Side-chain recognition between a minibinder and a DUF302 protein

The target is a DUF302 domain-containing protein from Sulfolobaceae, and the sequence used here may be one domain of it. Its site is mostly helical, with hydrophobic side chains set among lysines, glutamates and other polar residues.

Target sequence: MHIVKCKFSFNECEEKIKNEIKRLNAILFTEIDHKKNAEEVGLELNKCKVLYFGNPKVGTILMQKKIEISYDLPLRVSIWEKDGETYIAYKLPSEIAKEYSIESEVLKKMDEFIQTIISSVT

Starting binder, 70 residues: NEADAAQVDFARLVLLLALIEEAEERIDEGDEEAREILEPLEEEYYDAEERFEEYRRRRREEAEEEAAEQ

The two are predicted to dock like this:
Amino acid sequence: MHIVKCKFSFNECEEKIKNEIKRLNAILFTEIDHKKNAEEVGLELNKCKVLYFGNPKVGTILMQKKIEISYDLPLRVSIWEKDGETYIAYKLPSEIAKEYSIESEVLKKMDEFIQTIISSVT
Amino acid sequence: NEADAAQVDFARLVLLLALIEEAEERIDEGDEEAREILEPLEEEYYDAEERFEEYRRRRREEAEEEAAEQ
Repeated sequence: MHIVKCKFSFNECEEKIKNEIKRLNAILFTEIDHKKNAEEVGLELNKCKVLYFGNPKVGTILMQKKIEISYDLPLRVSIWEKDGETYIAYKLPSEIAKEYSIESEVLKKMDEFIQTIISSVT
Repeated sequence: NEADAAQVDFARLVLLLALIEEAEERIDEGDEEAREILEPLEEEYYDAEERFEEYRRRRREEAEEEAAEQ
């Protein structure tokens, strides 16, 4: 798992990541707002959100090789605020796929996809 | 900040690469006819990859310029 500092505020970082996902012709499947969920049960949490995204064609190719990888798909990034800074956590597709013994050049290209998104905000 | 995105068909890149891998496996298994399938796939893949790498370079430059302006 990689953790990097975003060079923008939380709100700007989130928006730029969503825009880059769209520019790469990918789909934002869902987002989970952990701070909002915490507030709904009366608890405090700094800003924290997880974005789930990818492309169904790409995910299907991996699951055709090994269906068990469905447990770790779609790709996701976690964005959180700590001590006035914004951080992003993610895993590389190639790192995820090692657990499933998948070796494919597809994984290297998928790594480039997420790295393109991350580099746009770091 | 730019709302419009240059369309980059990343799913097509991945699909082409998967098809290339399948053709290569067939060749390794002795199916020499797969070489005829492989050549046009590689040609299309390298063209698309060049455009994707150009996109990545431009987006990095644009992101650096945007950060410098803030």

At the start, Phe10, Val14, Leu15 and Leu17 of binder helix 1 cover a patch that includes target Val58, Ile61, Val106, Met110 and Phe113. Helix 2 makes more polar contacts, reaching target Glu20, Lys109 and Glu112. All structures are modelled, and outcomes come from a computed score rather than from experiment. Each trial applies one or two swaps to the template, the best design so far.

1. The pair p.Ala11Leu + p.Gln70Asn is predicted to bind worse and is dropped. In the template, Ala11 of helix 1 sits against target Asn55 and Lys57, while the terminal Gln70 meets target Phe8. The variant cannot be placed reliably on the target, so crowding by the larger leucine is only a conjecture.

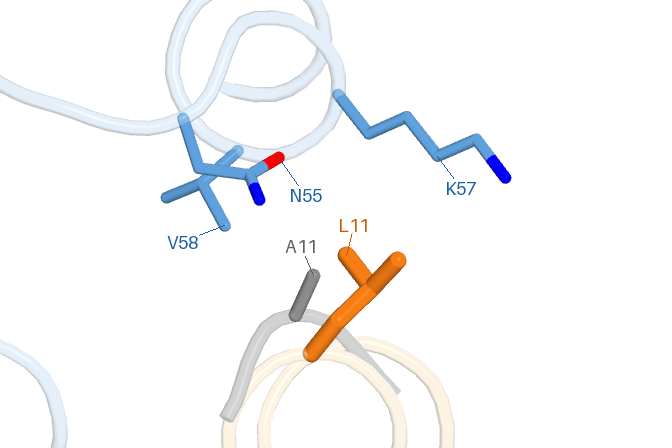
The swap p.Ala11Leu, with the old side chain in gray, the new in orange, and target Asn55, Lys57 and Val58 in blue. Dashes in these pictures mark polar contacts in a single prediction; only those that persist from model to model count as bonds in the text.

2. With p.Arg59Gln + p.Glu66Tyr, the score is about level and the template stays. On helix 2, glutamine replaces a salt bridge to target Glu20 with a hydrogen bond and removes a positive charge beside target Arg23. Tyrosine trades a salt bridge to target Lys16 for contact with target Phe8. Gains and losses may cancel.

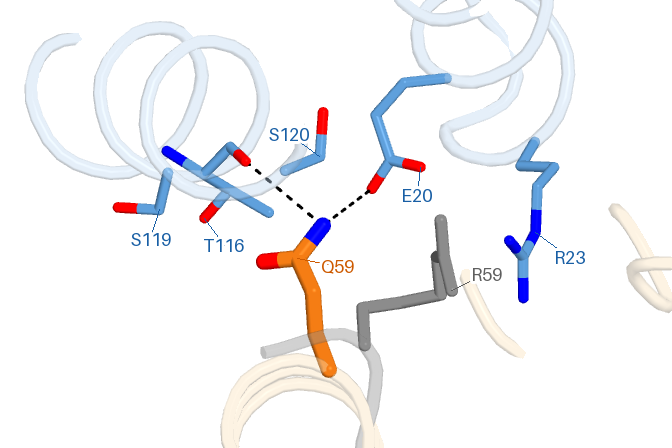
The swap p.Arg59Gln with target Glu20, Arg23 and Ser120.

3. The combination p.Glu36Pro + p.Arg59Gln is predicted to be harmless, but is not kept. Position 36 of helix 2 has no lasting contact with the target in either form. Binder Gln59 again hydrogen-bonds to target Glu20, suggesting that a neutral donor can stand in for arginine.

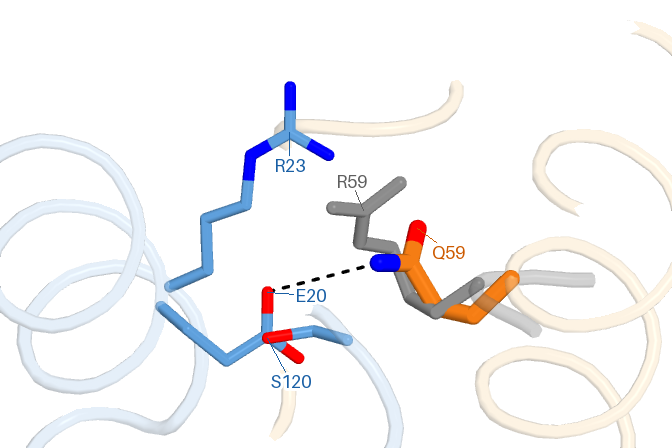
Target Glu20, Arg23 and Ser120 around p.Arg59Gln.

4. The single swap p.Glu53Gln is superior by the score and enters the template. Glu53 of helix 2 holds a negative charge near target Glu112, whereas the similarly sized amide forms a hydrogen bond with it. Binder Phe52 also gains contact with that glutamate. Turning repulsion into attraction is the likely benefit.

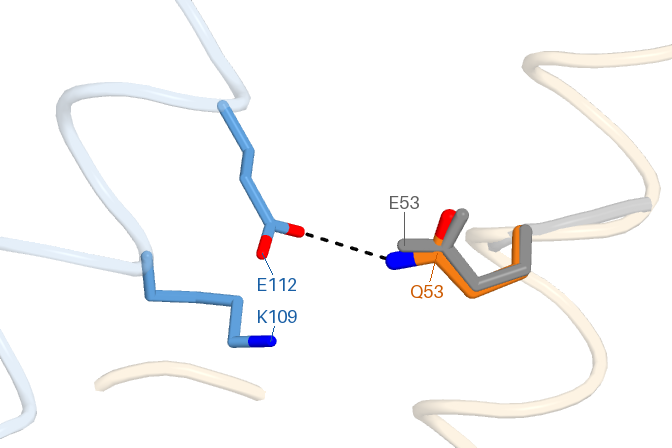
The swap p.Glu53Gln beside target Lys109 and Glu112.

5. Introducing p.Ala63His leaves predicted binding about the same, and the template stands. The alanine, late in helix 2, rests on target Ser120. Histidine only grazes target Lys7, Ser119 and Ser120, so its ring appears to find little to hold.

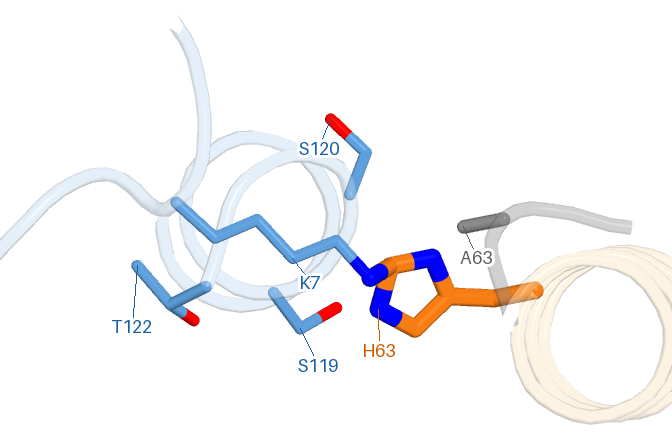
The swap p.Ala63His near target Lys7, Ser119 and Ser120.

6. Together, p.Phe52Asn + p.Arg59His are inferior by the score and are set aside. Phe52 of helix 2 lies against target Lys109 and Glu112, which the smaller asparagine scarcely reaches. Binder His59 hydrogen-bonds to target Arg23, but the salt bridge to target Glu20 is gone. Either loss could be responsible.

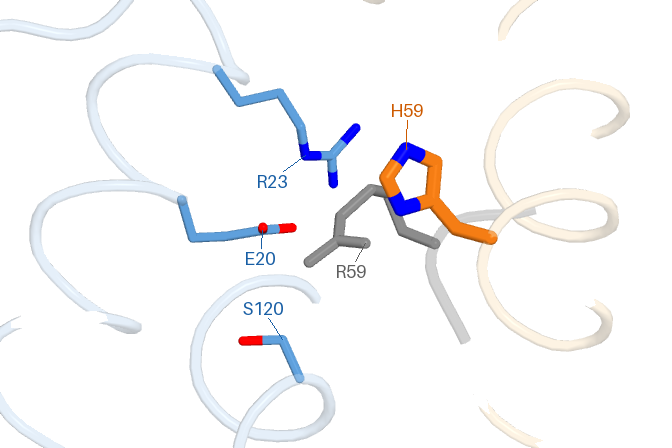
The swap p.Arg59His with target Glu20, Arg23 and Ser120.

7. On its own, p.Tyr55Leu is predicted to be harmful, so tyrosine stays. Tyr55 of helix 2 hydrogen-bonds to target Glu20 and leans on target Leu24 and Thr116. Leucine, shorter and without a hydroxyl, merely brushes target Arg23 and Leu24. Hydrophobic character alone seems insufficient here.

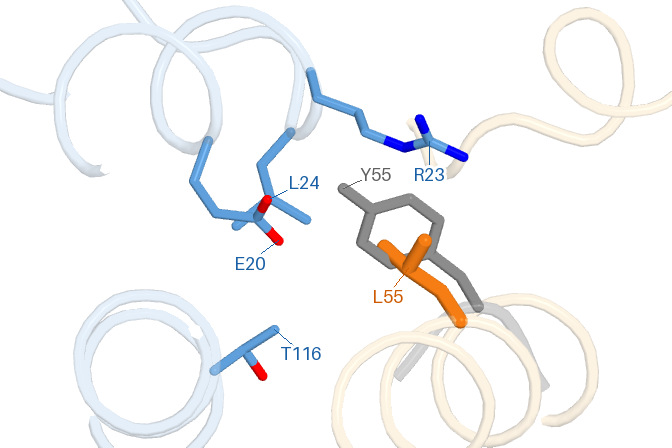
Target Glu20, Arg23, Leu24 and Thr116 around p.Tyr55Leu.

8. The variant p.Leu13Phe + p.Tyr55Phe is predicted to bind far worse and is discarded. One swap enlarges a helix 1 residue that touches target Lys109, and the other removes the hydroxyl that bonds to target Glu20. The modelled complex is too uncertain to show new contacts, and neither swap can be singled out.

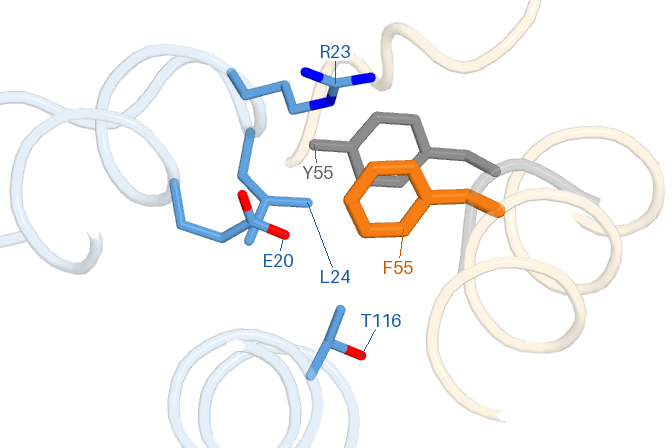
The swap p.Tyr55Phe with target Glu20, Arg23, Leu24 and Thr116.

9. The pair p.Ala18Asp + p.Ala63Val is predicted to be helpful, and both swaps join the template. On helix 1, Asp18 keeps alanine's contact with target Ile61 and adds a salt bridge to target Lys65. Binder Val63 rests on target Ser120, as alanine does. The new charge pair is a plausible cause, although it is not tested alone.

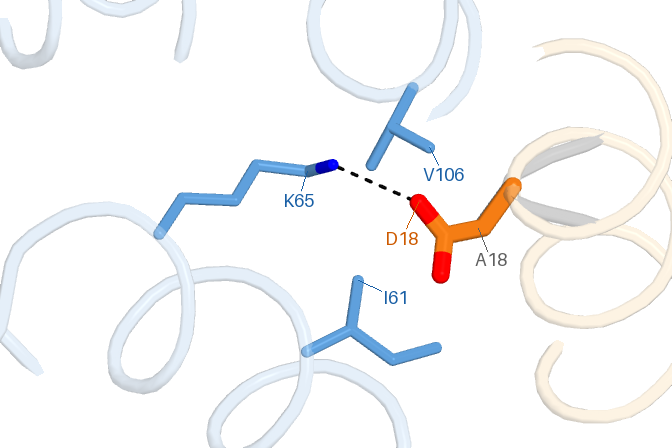
The swap p.Ala18Asp beside target Ile61, Lys65 and Val106.

10. By the score, p.Glu21Lys + p.Val63Asp is far inferior, leaving the template unchanged. Glu21 of helix 1 hydrogen-bonds to target Ser104 and the backbone of target Glu105. Lysine cannot accept such bonds and only skims target Glu103. Binder Asp63 meanwhile loosens the contact with target Ser120, so both swaps may contribute.

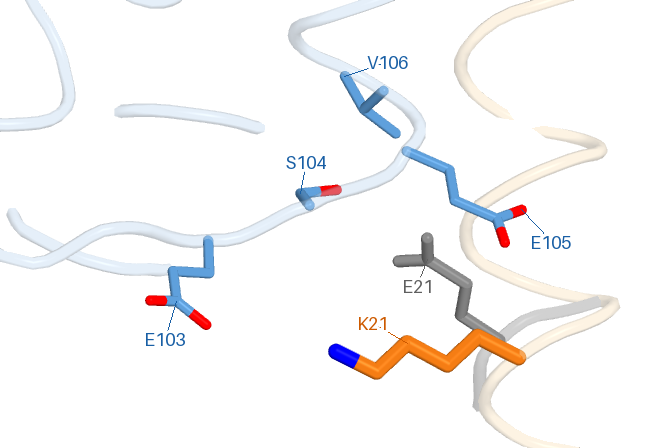
The swap p.Glu21Lys near target Glu103, Ser104 and Glu105.

11. With p.Asp18Ser + p.Glu21Asp, the binder is predicted to bind worse, and neither swap is kept. Serine still touches target Ile61 but forfeits the salt bridge to target Lys65. Binder Asp21 retains the charge yet, one methylene shorter, hardly reaches target Ser104. Length probably matters as well as charge.

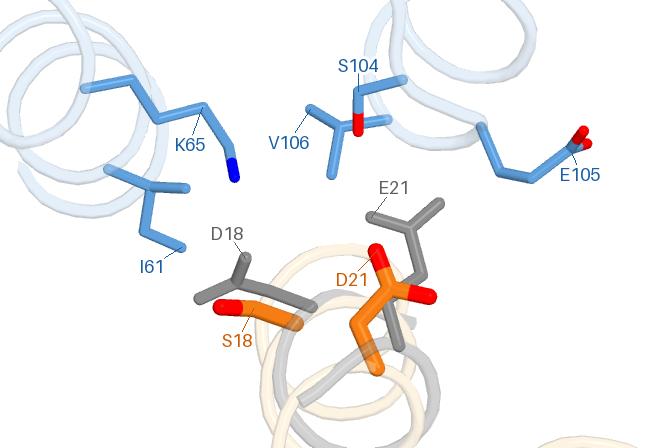
The swaps p.Asp18Ser + p.Glu21Asp with target Ile61, Lys65, Ser104 and Glu105.

12. The lone swap p.Arg59Leu is inferior by the score, so arginine remains. Leucine makes packing contacts with target Glu20, Thr116 and Ser120 but offers the glutamate no polar partner. Since glutamine is tolerated in an earlier template, a polar bond to target Glu20 seems more important than positive charge itself.

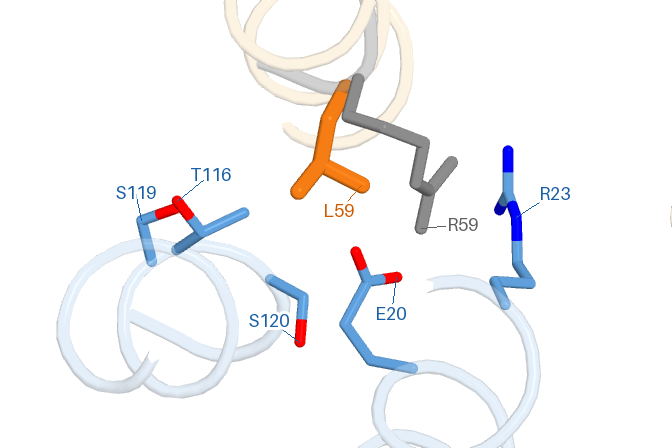
Target Glu20, Arg23, Thr116 and Ser120 around p.Arg59Leu.

13. The combination p.Arg51Ile + p.Glu69Arg is predicted to bind better and becomes the template. Neither helix 2 position engages the target consistently, before or after, so the contacts do not explain the gain. An effect within the binder itself is possible.

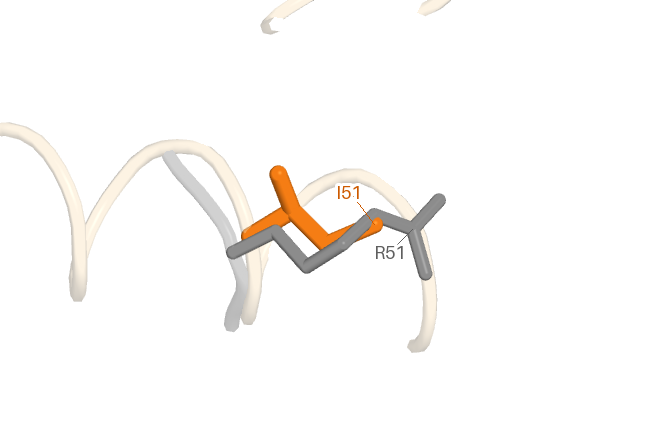
The swap p.Arg51Ile, with no target residue near enough to draw.

14. Applying p.Gln53His + p.Val63Asn is predicted to be harmful, and the template stands. Histidine loses the hydrogen bond to target Glu112 and finds no stable replacement, while asparagine preserves contact with target Ser120. This points tentatively to binder position 53.

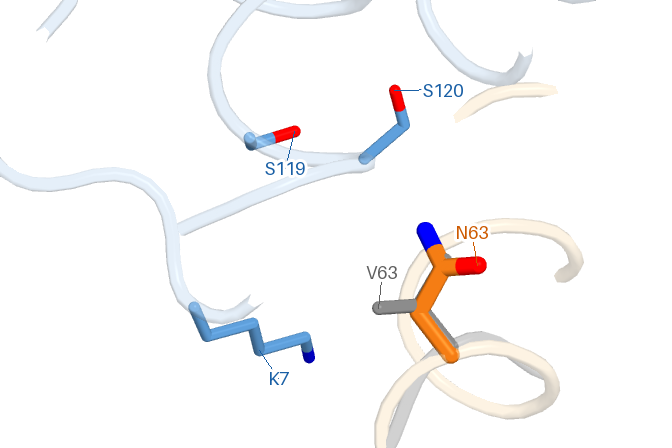
The swap p.Val63Asn near target Lys7, Ser119 and Ser120.

15. The pair p.Val8Asn + p.Phe52His is far inferior by the score and is dropped. In the loop before helix 1, Asn8 meets target Leu24 more fully than valine does, but binder His52 keeps only faint contact with target Lys109 and Glu112. Binder Phe10 also leaves target Val58 and Met110 for Leu24 and Glu112, suggesting a wider shift in how the binder sits.

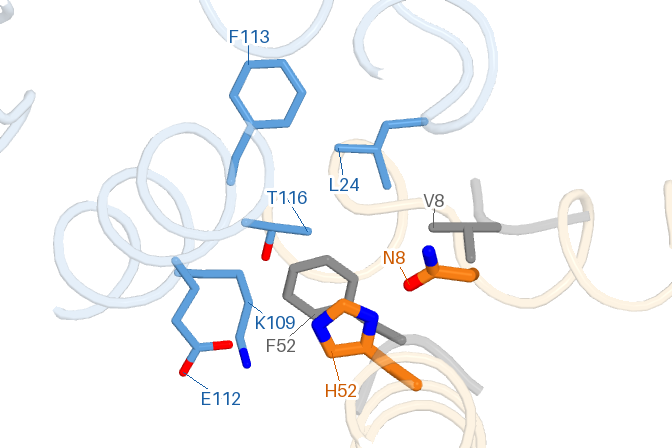
The swaps p.Val8Asn + p.Phe52His with target Leu24, Lys109 and Glu112.

16. The swap p.Ala5Asn is about neutral by the score and is not adopted. This position in the binder's opening loop has no persistent target contact in either the current template or the variant, which fits its apparent indifference.

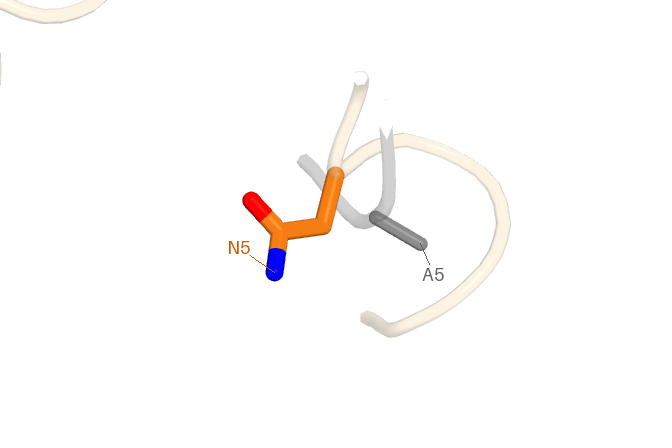
The swap p.Ala5Asn, with no target residue within drawing range.

17. The variant p.Glu21Gln + p.Phe52Met is predicted to bind far worse and is rejected. Glutamine keeps the hydrogen bond to target Ser104 but loses the one to the backbone of target Glu105. Methionine does not sustain the ring's contacts with target Lys109 and Glu112. Binder Phe10 shifts as in trial 15, hinting that Phe52 helps seat the binder, although it is never swapped alone.

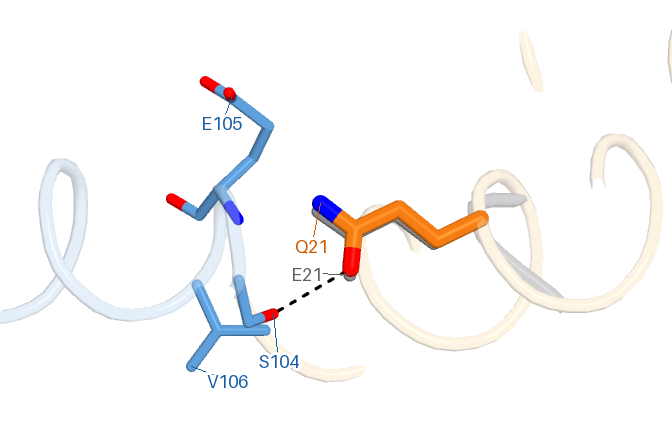
The swap p.Glu21Gln beside target Ser104, Glu105 and Val106.

The best design is the template from trial 13, carrying p.Ala18Asp + p.Arg51Ile + p.Glu53Gln + p.Ala63Val + p.Glu69Arg. It is predicted to bind far better than the starting binder, and its interface is modelled with confidence.

Final sequence: NEADAAQVDFARLVLLLDLIEEAEERIDEGDEEAREILEPLEEEYYDAEEIFQEYRRRRREEVEEEAARQ

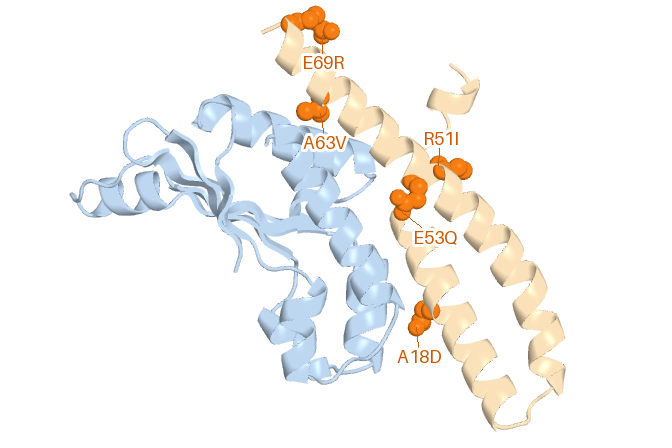
The final complex, with the target in pale blue, the binder in pale orange, and side chains that differ from the start as orange spheres.

On binder helix 1, the predictions favor a hydrophobic face that ends in acidic residues. Phe10, Val14, Leu15 and Leu17 cover the target's nonpolar patch, although no trial varies them. Binder Glu21 appears to need both its length and its carboxylate to engage target Ser104 and the Glu105 backbone, while binder Asp18 complements target Lys65.

On helix 2, they favor Phe52 against target Lys109 and Glu112, a neutral amide at position 53, and both Tyr55 and a polar partner at position 59, arginine or glutamine, bonded to target Glu20. Binder Glu49 and Arg56, also unvaried, form salt bridges with target Lys109 and Glu112 respectively. Alanine or valine at binder position 63 suits target Ser120.

The predictions most clearly disfavor an acid at binder position 53 and leucine at 55 or 59, since single swaps isolate these effects. Paired swaps also argue, less directly, against shortening, neutralizing or reversing the charge of binder Glu21, replacing Phe52, or adding bulk at binder positions 11 and 13.